# Mutating a minibinder against the SCO2-like protein RC0042

The starting design is a helical minibinder of 91 residues, set against the SCO2-like protein RC0042 from Rickettsia conorii.

Target: MRNNKNQMYIIKIFIALAMITGIIFLCLLYSSLTPSKLKIGVKTSNMDDSPKIKFTLIDQEGKKFDSTHLQGHLSLIYFGTTYSLYDNQTLKRVEDIIKILKKENILVQVVFITLDSEHDTSEVLKKYLEKIDDNFIGLTGRVEDIEQLADQFKVFFYTSKIFDVKTNKYELQHSNFVYLISSQGKFLKHYYLGLPKNG

Starting design: MSEEEKKELEKAIVKYLSKIKDEDEMILAVENLIEVAEKSDDPVEFLRVFKRAVLKLEEESKDDEFFYKLLKIIKKALEKKEKIFEAREKQ

The two are predicted to dock like this:
């Protein structure tokens, strides 16, 4: 019953977003009738062949991992923390999906990026991911570098004023989309793979 | 939510939305915020704080006609959603 109520909210939000998307599409059509500064802009940017997504972080083995490590791989990227039950459940669903895709000869690199690098060190990430799938890559780093990468993916997160005694920290709230990234490092699509709150 | 939690959430949303450069990014950003609101303890209050953040950004973006129009459309959609949540919680 509460699950059906939440589904109605989600459906109505998507309808509102679809209406907004329609307005944006009409605006883009009007723009495309103008000889394109857009096309000229794309041409002038071709001196930089770097991937659209740029970052440098540290993996669970303590090694540098940057955006060039996405090249040559179809990647699923997920932002979260090691102490969130919700994030743990999402990563287990990702593992189930990856195993199905592997049976179809579709290989996907899974990259988990912590939003709380002070708690989630390389050693913490390594122990965490070994319990889920030891082929998953876990990334941590400086707070500034995490924030800049999250901004590129439009991940919303903030530390609420609700104190969590178990972690001795204020609770971190964040959005839970999984992002599909091409072998050229370009954003393709995002998915919601989480369970309903009261499923 | 306490008043302090509302102010911190508003600041976080303002900071997050102020970095949006185009329409595709705004759509993704709105989807992310709505997803967090649905999982919050009080989705109606979250959407009210979201609306306040949008109004603050609307004031700051008056010189960007396109962004201003997009934010007005989002604000209207959020107002409709807030009323739906309120009606359901009183039932």
């Amino acid at each position: 019953m509460r699950n059906n109520k939440n589904q109605m909210y989600i459906i109505k939000i998507f309808i509102a977003l679809a209406m907004i998307t329609g307005i944006i599409f009409l605006c883009l059509l009007y723009s495309s009738l103008t000889p394109s500064k857009l096309k000229i802009g794309v041409k002038t940017s071709n001196m930089d062949d770097s991937p659209k997504i740029k970052f440098t972080l540290i993996d669970q083995e303590g090694k540098k991992f940057d955006s060039t490590h996405l090249q040559g791989h179809l990647s699923l990227i997920y932002f979260g923390t090691t102490y969130s039950l919700y994030d743990n459940q999402t990563l287990k669903r990702v593992e189930d999906i990856i195993k199905i895709l592997k049976k179809e000869n579709i290989l996907v690199q899974v990259v988990f990026i912590t939003l709380d690098s002070e708690h989630d060190t390389s050693e913490v990430l390594k122990k965490y991911l070994e319990k889920i799938d030891d082929n998953f890559i876990g990334l941590t780093g400086r707070v500034e570098d995490i924030e800049q990468l999250a901004d590129q993916f439009k991940v919303f997160f903030y530390t609420s004023k609700i104190f969590d005694v178990k972690t001795n920290k204020y609770e971190l709230q964040h959005s839970n989309f999984v992002y599909l990234i091409s072998s050229q490092g370009k954003f393709l699509k995002h998915y919601y793979l989480g369970l309903p709150k009261n499923g | 939510m306490s008043e302090e939690e509302k102010k911190e959430l508003e600041k976080a949303i303002v900071k997050y939305l102020s970095k949006i450069k185009d329409e595709d990014e705004m759509i993704l950003a709105v989807e992310n915020l709505i997803e967090v609101a649905e999982k919050s303890d009080d989705p109606v209050e979250f959407l009210r704080v979201f609306k306040r953040a949008v109004l603050k950004l609307e004031e700051e973006s008056k010189d960007d006609e396109f962004f201003y129009k997009l934010l007005k459309i989002i604000k209207k959609a959020l107002e409709k959603k807030e009323k739906i949540f309120e009606a359901r919680e009183k039932q």

The binder's first helix lays Leu9, Ala12, Ile13 and Tyr16 against target Phe156. From its second helix, Asn32 hydrogen bonds to target Ser175, Tyr179 and the Lys154 backbone, while binder Glu25 forms a salt bridge with that lysine. All structures, and the effects of all mutations, are computed rather than measured. Each candidate is built on the baseline, the best design so far.

## Glu35Asn

With Glu35Asn, predicted association with the target is strongly favored over the starting design. On binder helix 2, both side chains hydrogen bond to the target's Asn176 backbone and touch its Tyr192. The pose shifts, and asparagine rests against target Ser175 and Phe177, suggesting that a neutral residue suits this partly aromatic patch better than a carboxylate. This candidate becomes the baseline.

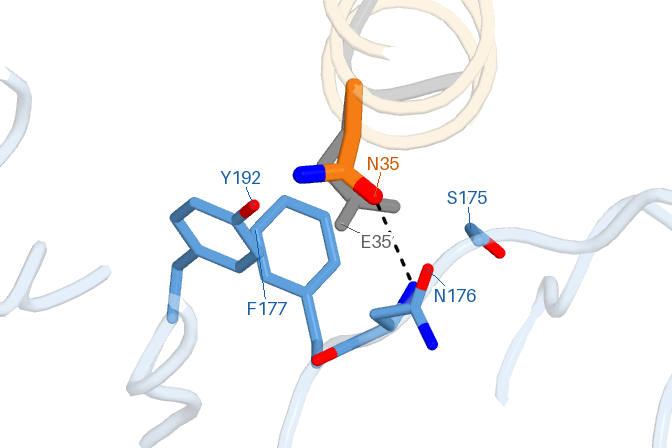
Glu35Asn near target Ser175, Asn176, Phe177 and Tyr192 (blue), with the old side chain (gray) overlaid on the pose of the new one (orange). These views use one predicted model apiece and draw its polar contacts as dashes; the text follows the consensus of the predictions, so the two can differ.

## Asp24Asn

The predicted change in binding for Asp24Asn is negligible. Neither side chain at this helix 2 position holds a lasting target contact. Elsewhere, binder Glu8 gains a salt bridge to target Lys161 as binder Lys19 loses one to target Asp151. The baseline stays.

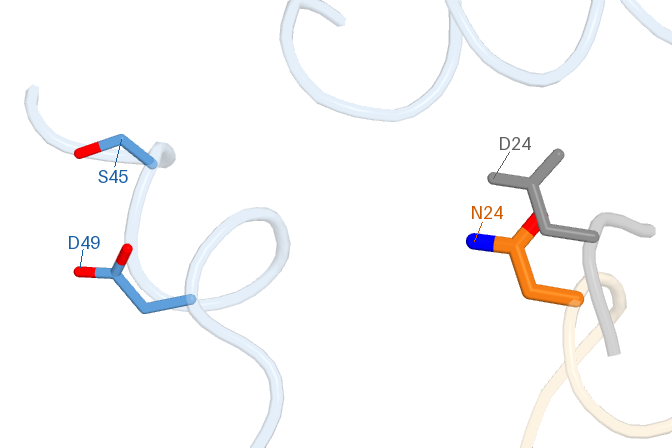
Asp24Asn, with target Ser45 and Asp49.

## Tyr16Phe/Leu33Ile/Lys39Asn/Ile74Val

The candidate is Tyr16Phe/Leu33Ile/Lys39Asn/Ile74Val, and it is modelled as a much tighter binder than the baseline. Without its hydroxyl, binder residue 16 loses a hydrogen bond to the target's Lys154 backbone, but now lies along Val155 as well as Lys154 and Phe156. Binder Ile33 keeps the contact with target Phe156. Binder Asn39 trades lysine's contacts with target Tyr86, His174 and Asn176 for a hydrogen bond to Tyr192, and position 74 stays off the interface. The gain cannot be assigned to any one mutation, and all four carry forward.

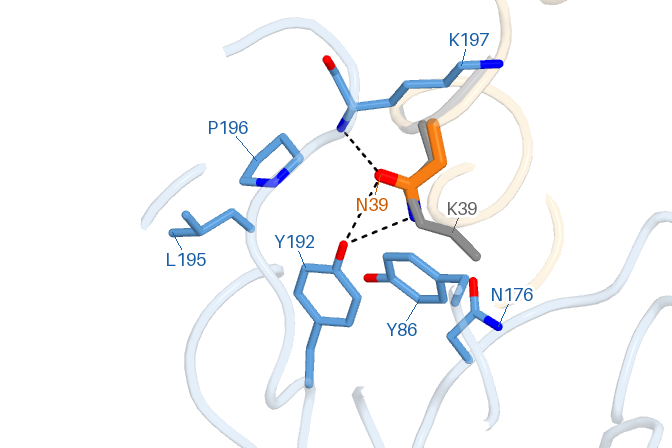
Lys39Asn, with the old binder overlaid on the new pose, near target Tyr86, Asn176 and Tyr192.

## Lys19Arg/Glu25Gln/Ile34Tyr/Arg88Tyr

For Lys19Arg/Glu25Gln/Ile34Tyr/Arg88Tyr, computed association is on par with the baseline. Binder positions 19 and 25 lose their salt bridges to target Asp151 and Lys154. Binder Tyr34 finds no partner, while Tyr88 on helix 4 hydrogen bonds to the backbone of target Pro35 and Ser36. Either the bridges matter little or the new contacts compensate. None of these mutations is kept.

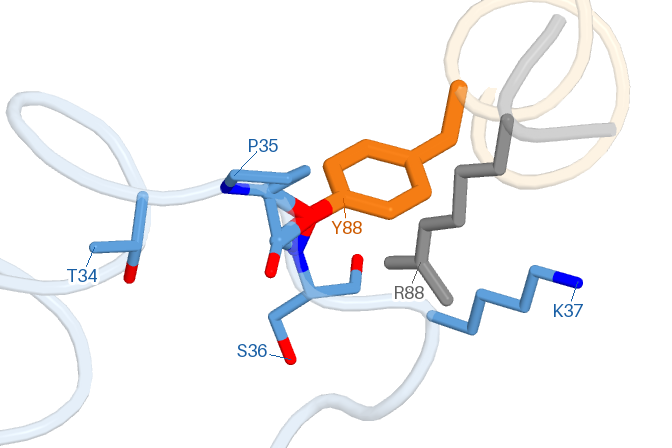
Arg88Tyr, with target Thr34, Pro35, Ser36 and Lys37.

## Glu8Asp/Glu25Trp/Asn35Met/Pro43Asn

Predicted binding is essentially unchanged by Glu8Asp/Glu25Trp/Asn35Met/Pro43Asn. Binder Asp8 pairs with target Lys161, and binder Trp25 gives up a salt bridge while lying against target Met47 and Lys154. Position 43 remains unengaged. Binder Met35 loses the hydrogen bond to target Asn176 but still covers Ser175 and Phe177, consistent with neutral packing being what counts there. The baseline is retained.

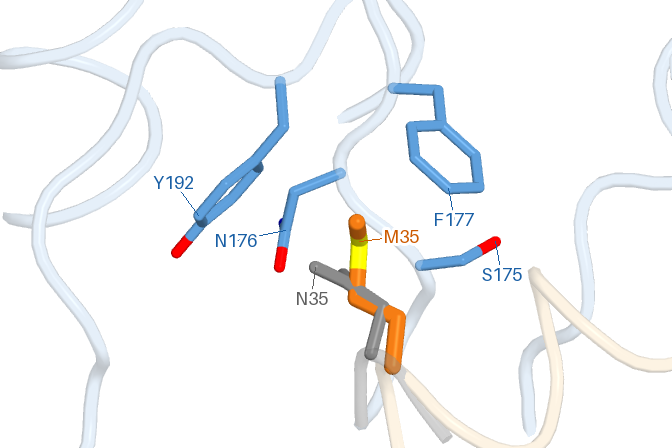
Asn35Met, with target Ser175, Asn176, Phe177 and Tyr192.

## Glu31Phe/Val74Asp/Lys80Ile/Lys81Phe

Glu31Phe/Val74Asp/Lys80Ile/Lys81Phe yields a binder predicted to be much looser than the baseline. On helix 2, Glu31 hydrogen bonds to target His190 and leans on Phe177. Phenylalanine cannot accept that bond and meets target Tyr191 instead. The other mutations, on helix 4, make no lasting target contact, although a charge in place of Val74 could disturb the binder's fold. The candidate is dropped.

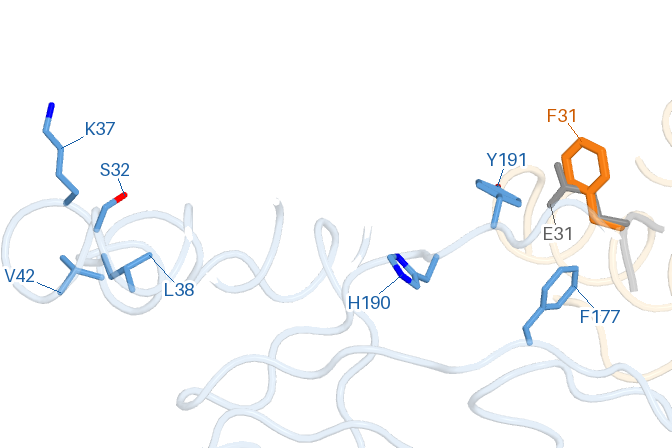
Glu31Phe, with target Phe177, His190 and Tyr191.

## Ile33Leu/Phe46Trp

With Ile33Leu/Phe46Trp, modelled association roughly matches the baseline. Either isomer at binder position 33 touches target Phe156. On helix 3, where Phe46 only grazes the target, tryptophan reaches target Phe156 and hydrogen bonds to Gln173. Binder Asn35 meanwhile loses some packing, which may cancel any benefit. Neither mutation is kept.

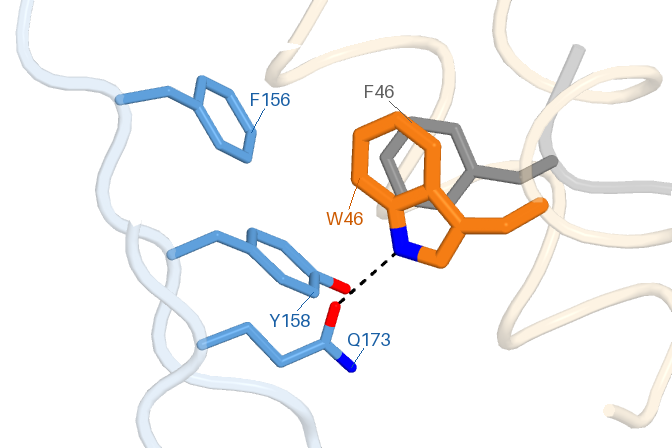
Phe46Trp, with target Phe156, Tyr158 and Gln173.

## Phe16Met/Ile27Met/Glu31Val/Glu65Trp

The computed effect of Phe16Met/Ile27Met/Glu31Val/Glu65Trp is a decrease in binding. Binder Val31 touches target Tyr30 and Phe177 but has no polar group for His190, and binder Met16 loses the ring's contact with target Val155. Either loss could outweigh the new packing of binder Met27 against target Leu33 and Thr34. Binder Trp65 stays off the interface. The baseline stands.

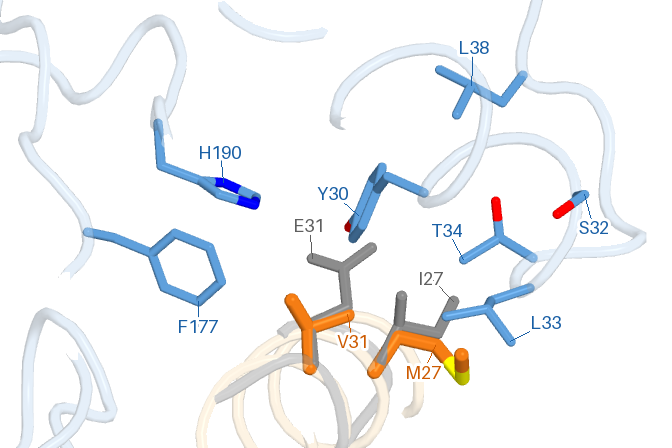
Glu31Val and Ile27Met, with target Tyr30, Leu33, Thr34, Phe177 and His190.

## Asn39Ser

The candidate is Asn39Ser, expected to bind about as tightly as the baseline. This helix 2 residue exchanges its hydrogen bond to target Tyr192 for one from its own backbone to target Lys197. The Tyr192 bond therefore looks replaceable, though the baseline keeps Asn39.

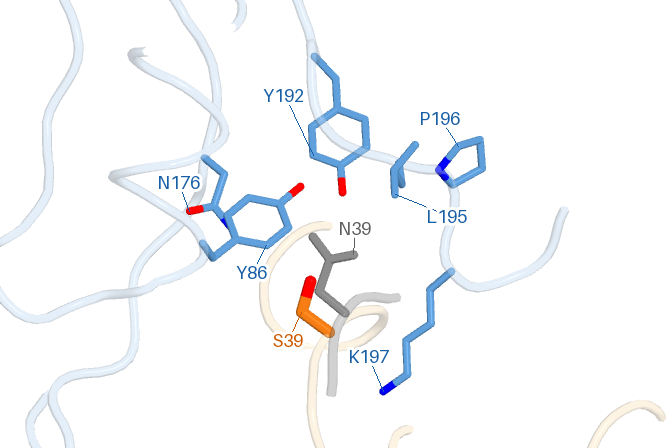
Asn39Ser, with target Tyr86, Asn176, Tyr192 and Lys197.

## Glu4Asp/Glu8Gln/Glu31Tyr/Pro43Ser

For Glu4Asp/Glu8Gln/Glu31Tyr/Pro43Ser, predicted association is disfavored relative to the baseline. Binder Gln8 settles against target Lys161, which binder Asp4 only brushes, and position 43 has no partner. Binder Tyr31 skims target Phe177 and, despite its hydroxyl, makes no hydrogen bond to His190. That loss is again a plausible cause, and the candidate is set aside.

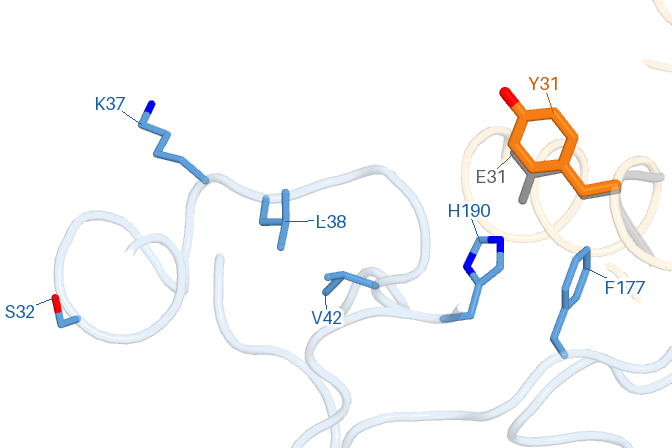
Glu31Tyr, with target Phe177 and His190.

## Pro43His

Pro43His brings no appreciable change in computed binding and is not kept. Neither residue at this helix 3 position engages the target steadily. The shifted pose separates binder Leu28 from target His190 and binder Glu31 from target Phe177, but preserves the glutamate's hydrogen bond, hinting that the bond matters more than the packing around it.

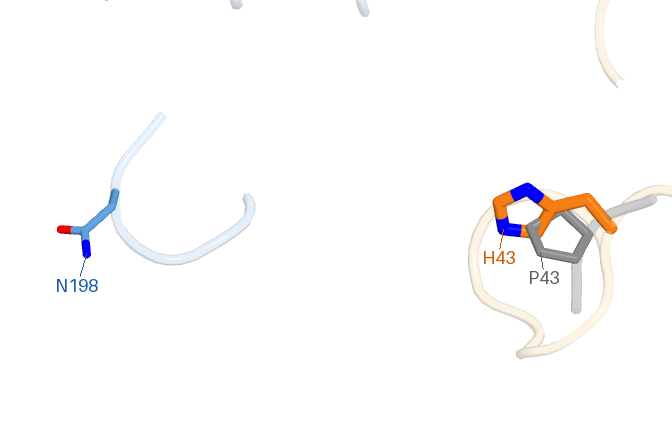
Pro43His, with target Asn198.

## Glu38Tyr/Pro43Gln

Glu38Tyr/Pro43Gln gives a binder modelled to be about as tight as the baseline. On helix 2, Glu38 hardly reaches target Lys197, whereas tyrosine hydrogen bonds to the backbone of target Ala16 and Leu17 and touches Tyr192. Both new side chains also meet target Met19. The added contacts do not explain the flat result, and the baseline stays.

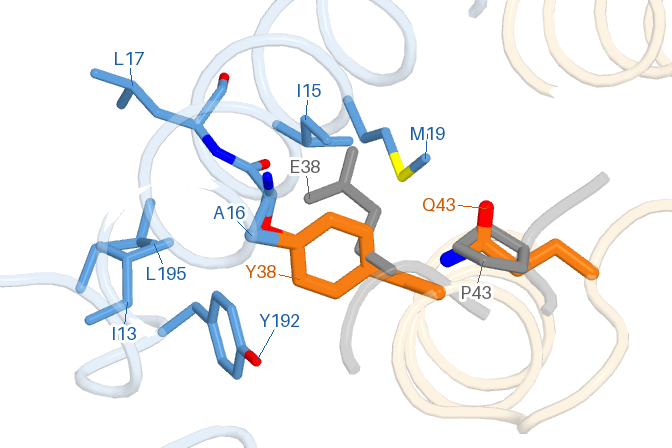
Glu38Tyr and Pro43Gln, with target Ala16, Leu17, Met19 and Tyr192.

## Ala12Val/Ile73Glu

With Ala12Val/Ile73Glu, predicted association is favored over the baseline. On helix 1, valine touches target Phe156 and Tyr158 as alanine does, and its extra bulk may fill the space beside those rings better. On helix 4, Glu73 gives up isoleucine's contact with target Leu26. The two effects cannot be separated, and both mutations enter the baseline.

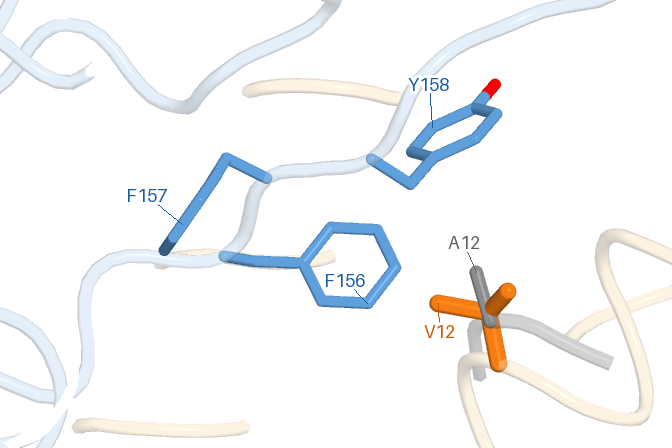
Ala12Val, with target Phe156, Phe157 and Tyr158.

## Glu5Asp/Ile20Tyr/Leu28Phe/Asn39Met

The predicted change in binding for Glu5Asp/Ile20Tyr/Leu28Phe/Asn39Met is negligible. Binder Asp5 stays against target Lys161, and Tyr20, in a binder loop, adds a hydrogen bond to target Asp151. Binder Phe28 extends to target Phe187, while binder Met39 replaces a hydrogen bond with packing against target Tyr86 and Tyr192. The larger side chains seem tolerated but bring no joint benefit, and the candidate is not adopted.

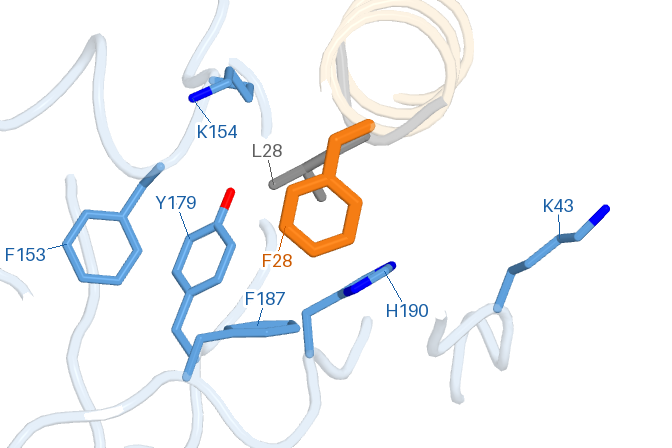
Leu28Phe, with target Lys154, Phe187 and His190.

## The final design and what the target wants

The best design carries Ala12Val/Tyr16Phe/Leu33Ile/Glu35Asn/Lys39Asn/Ile73Glu/Ile74Val. It is predicted to bind far better than the start, with a confidently modelled interface.

Final design: MSEEEKKELEKVIVKFLSKIKDEDEMILAVENIINVAENSDDPVEFLRVFKRAVLKLEEESKDDEFFYKLLKEVKKALEKKEKIFEAREKQ

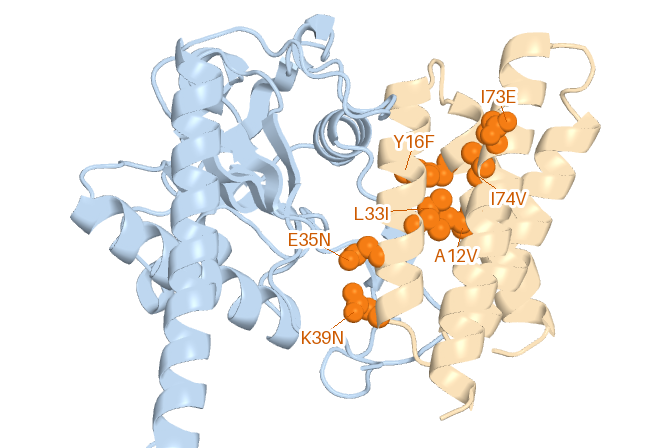
The final complex, with the target pale blue, the binder pale orange and the side chains that differ from the start as orange spheres.

The predictions favor a hydrophobic cradle around target Phe156, formed by binder Leu9, Val12, Ile13, Phe16, Ile33 and Val36, with the first two also covering target Tyr158. Beside it, they favor hydrogen bonding from helix 2. Binder Asn32 holds target Ser175, Tyr179 and the Lys154 backbone, though no mutation tests its importance. The clearest single preference is at binder position 35, where neutral asparagine against target Ser175 and Phe177 far outperforms glutamate.

The predictions also favor keeping binder Glu31 as a partner for target His190 and avoiding aromatic or aliphatic replacements. Every candidate with one fares worse, although each carries other mutations too. Binder positions 25, 39 and 43 appear more tolerant, and extra bulk or contacts at the edge of the interface do not reliably improve predicted binding.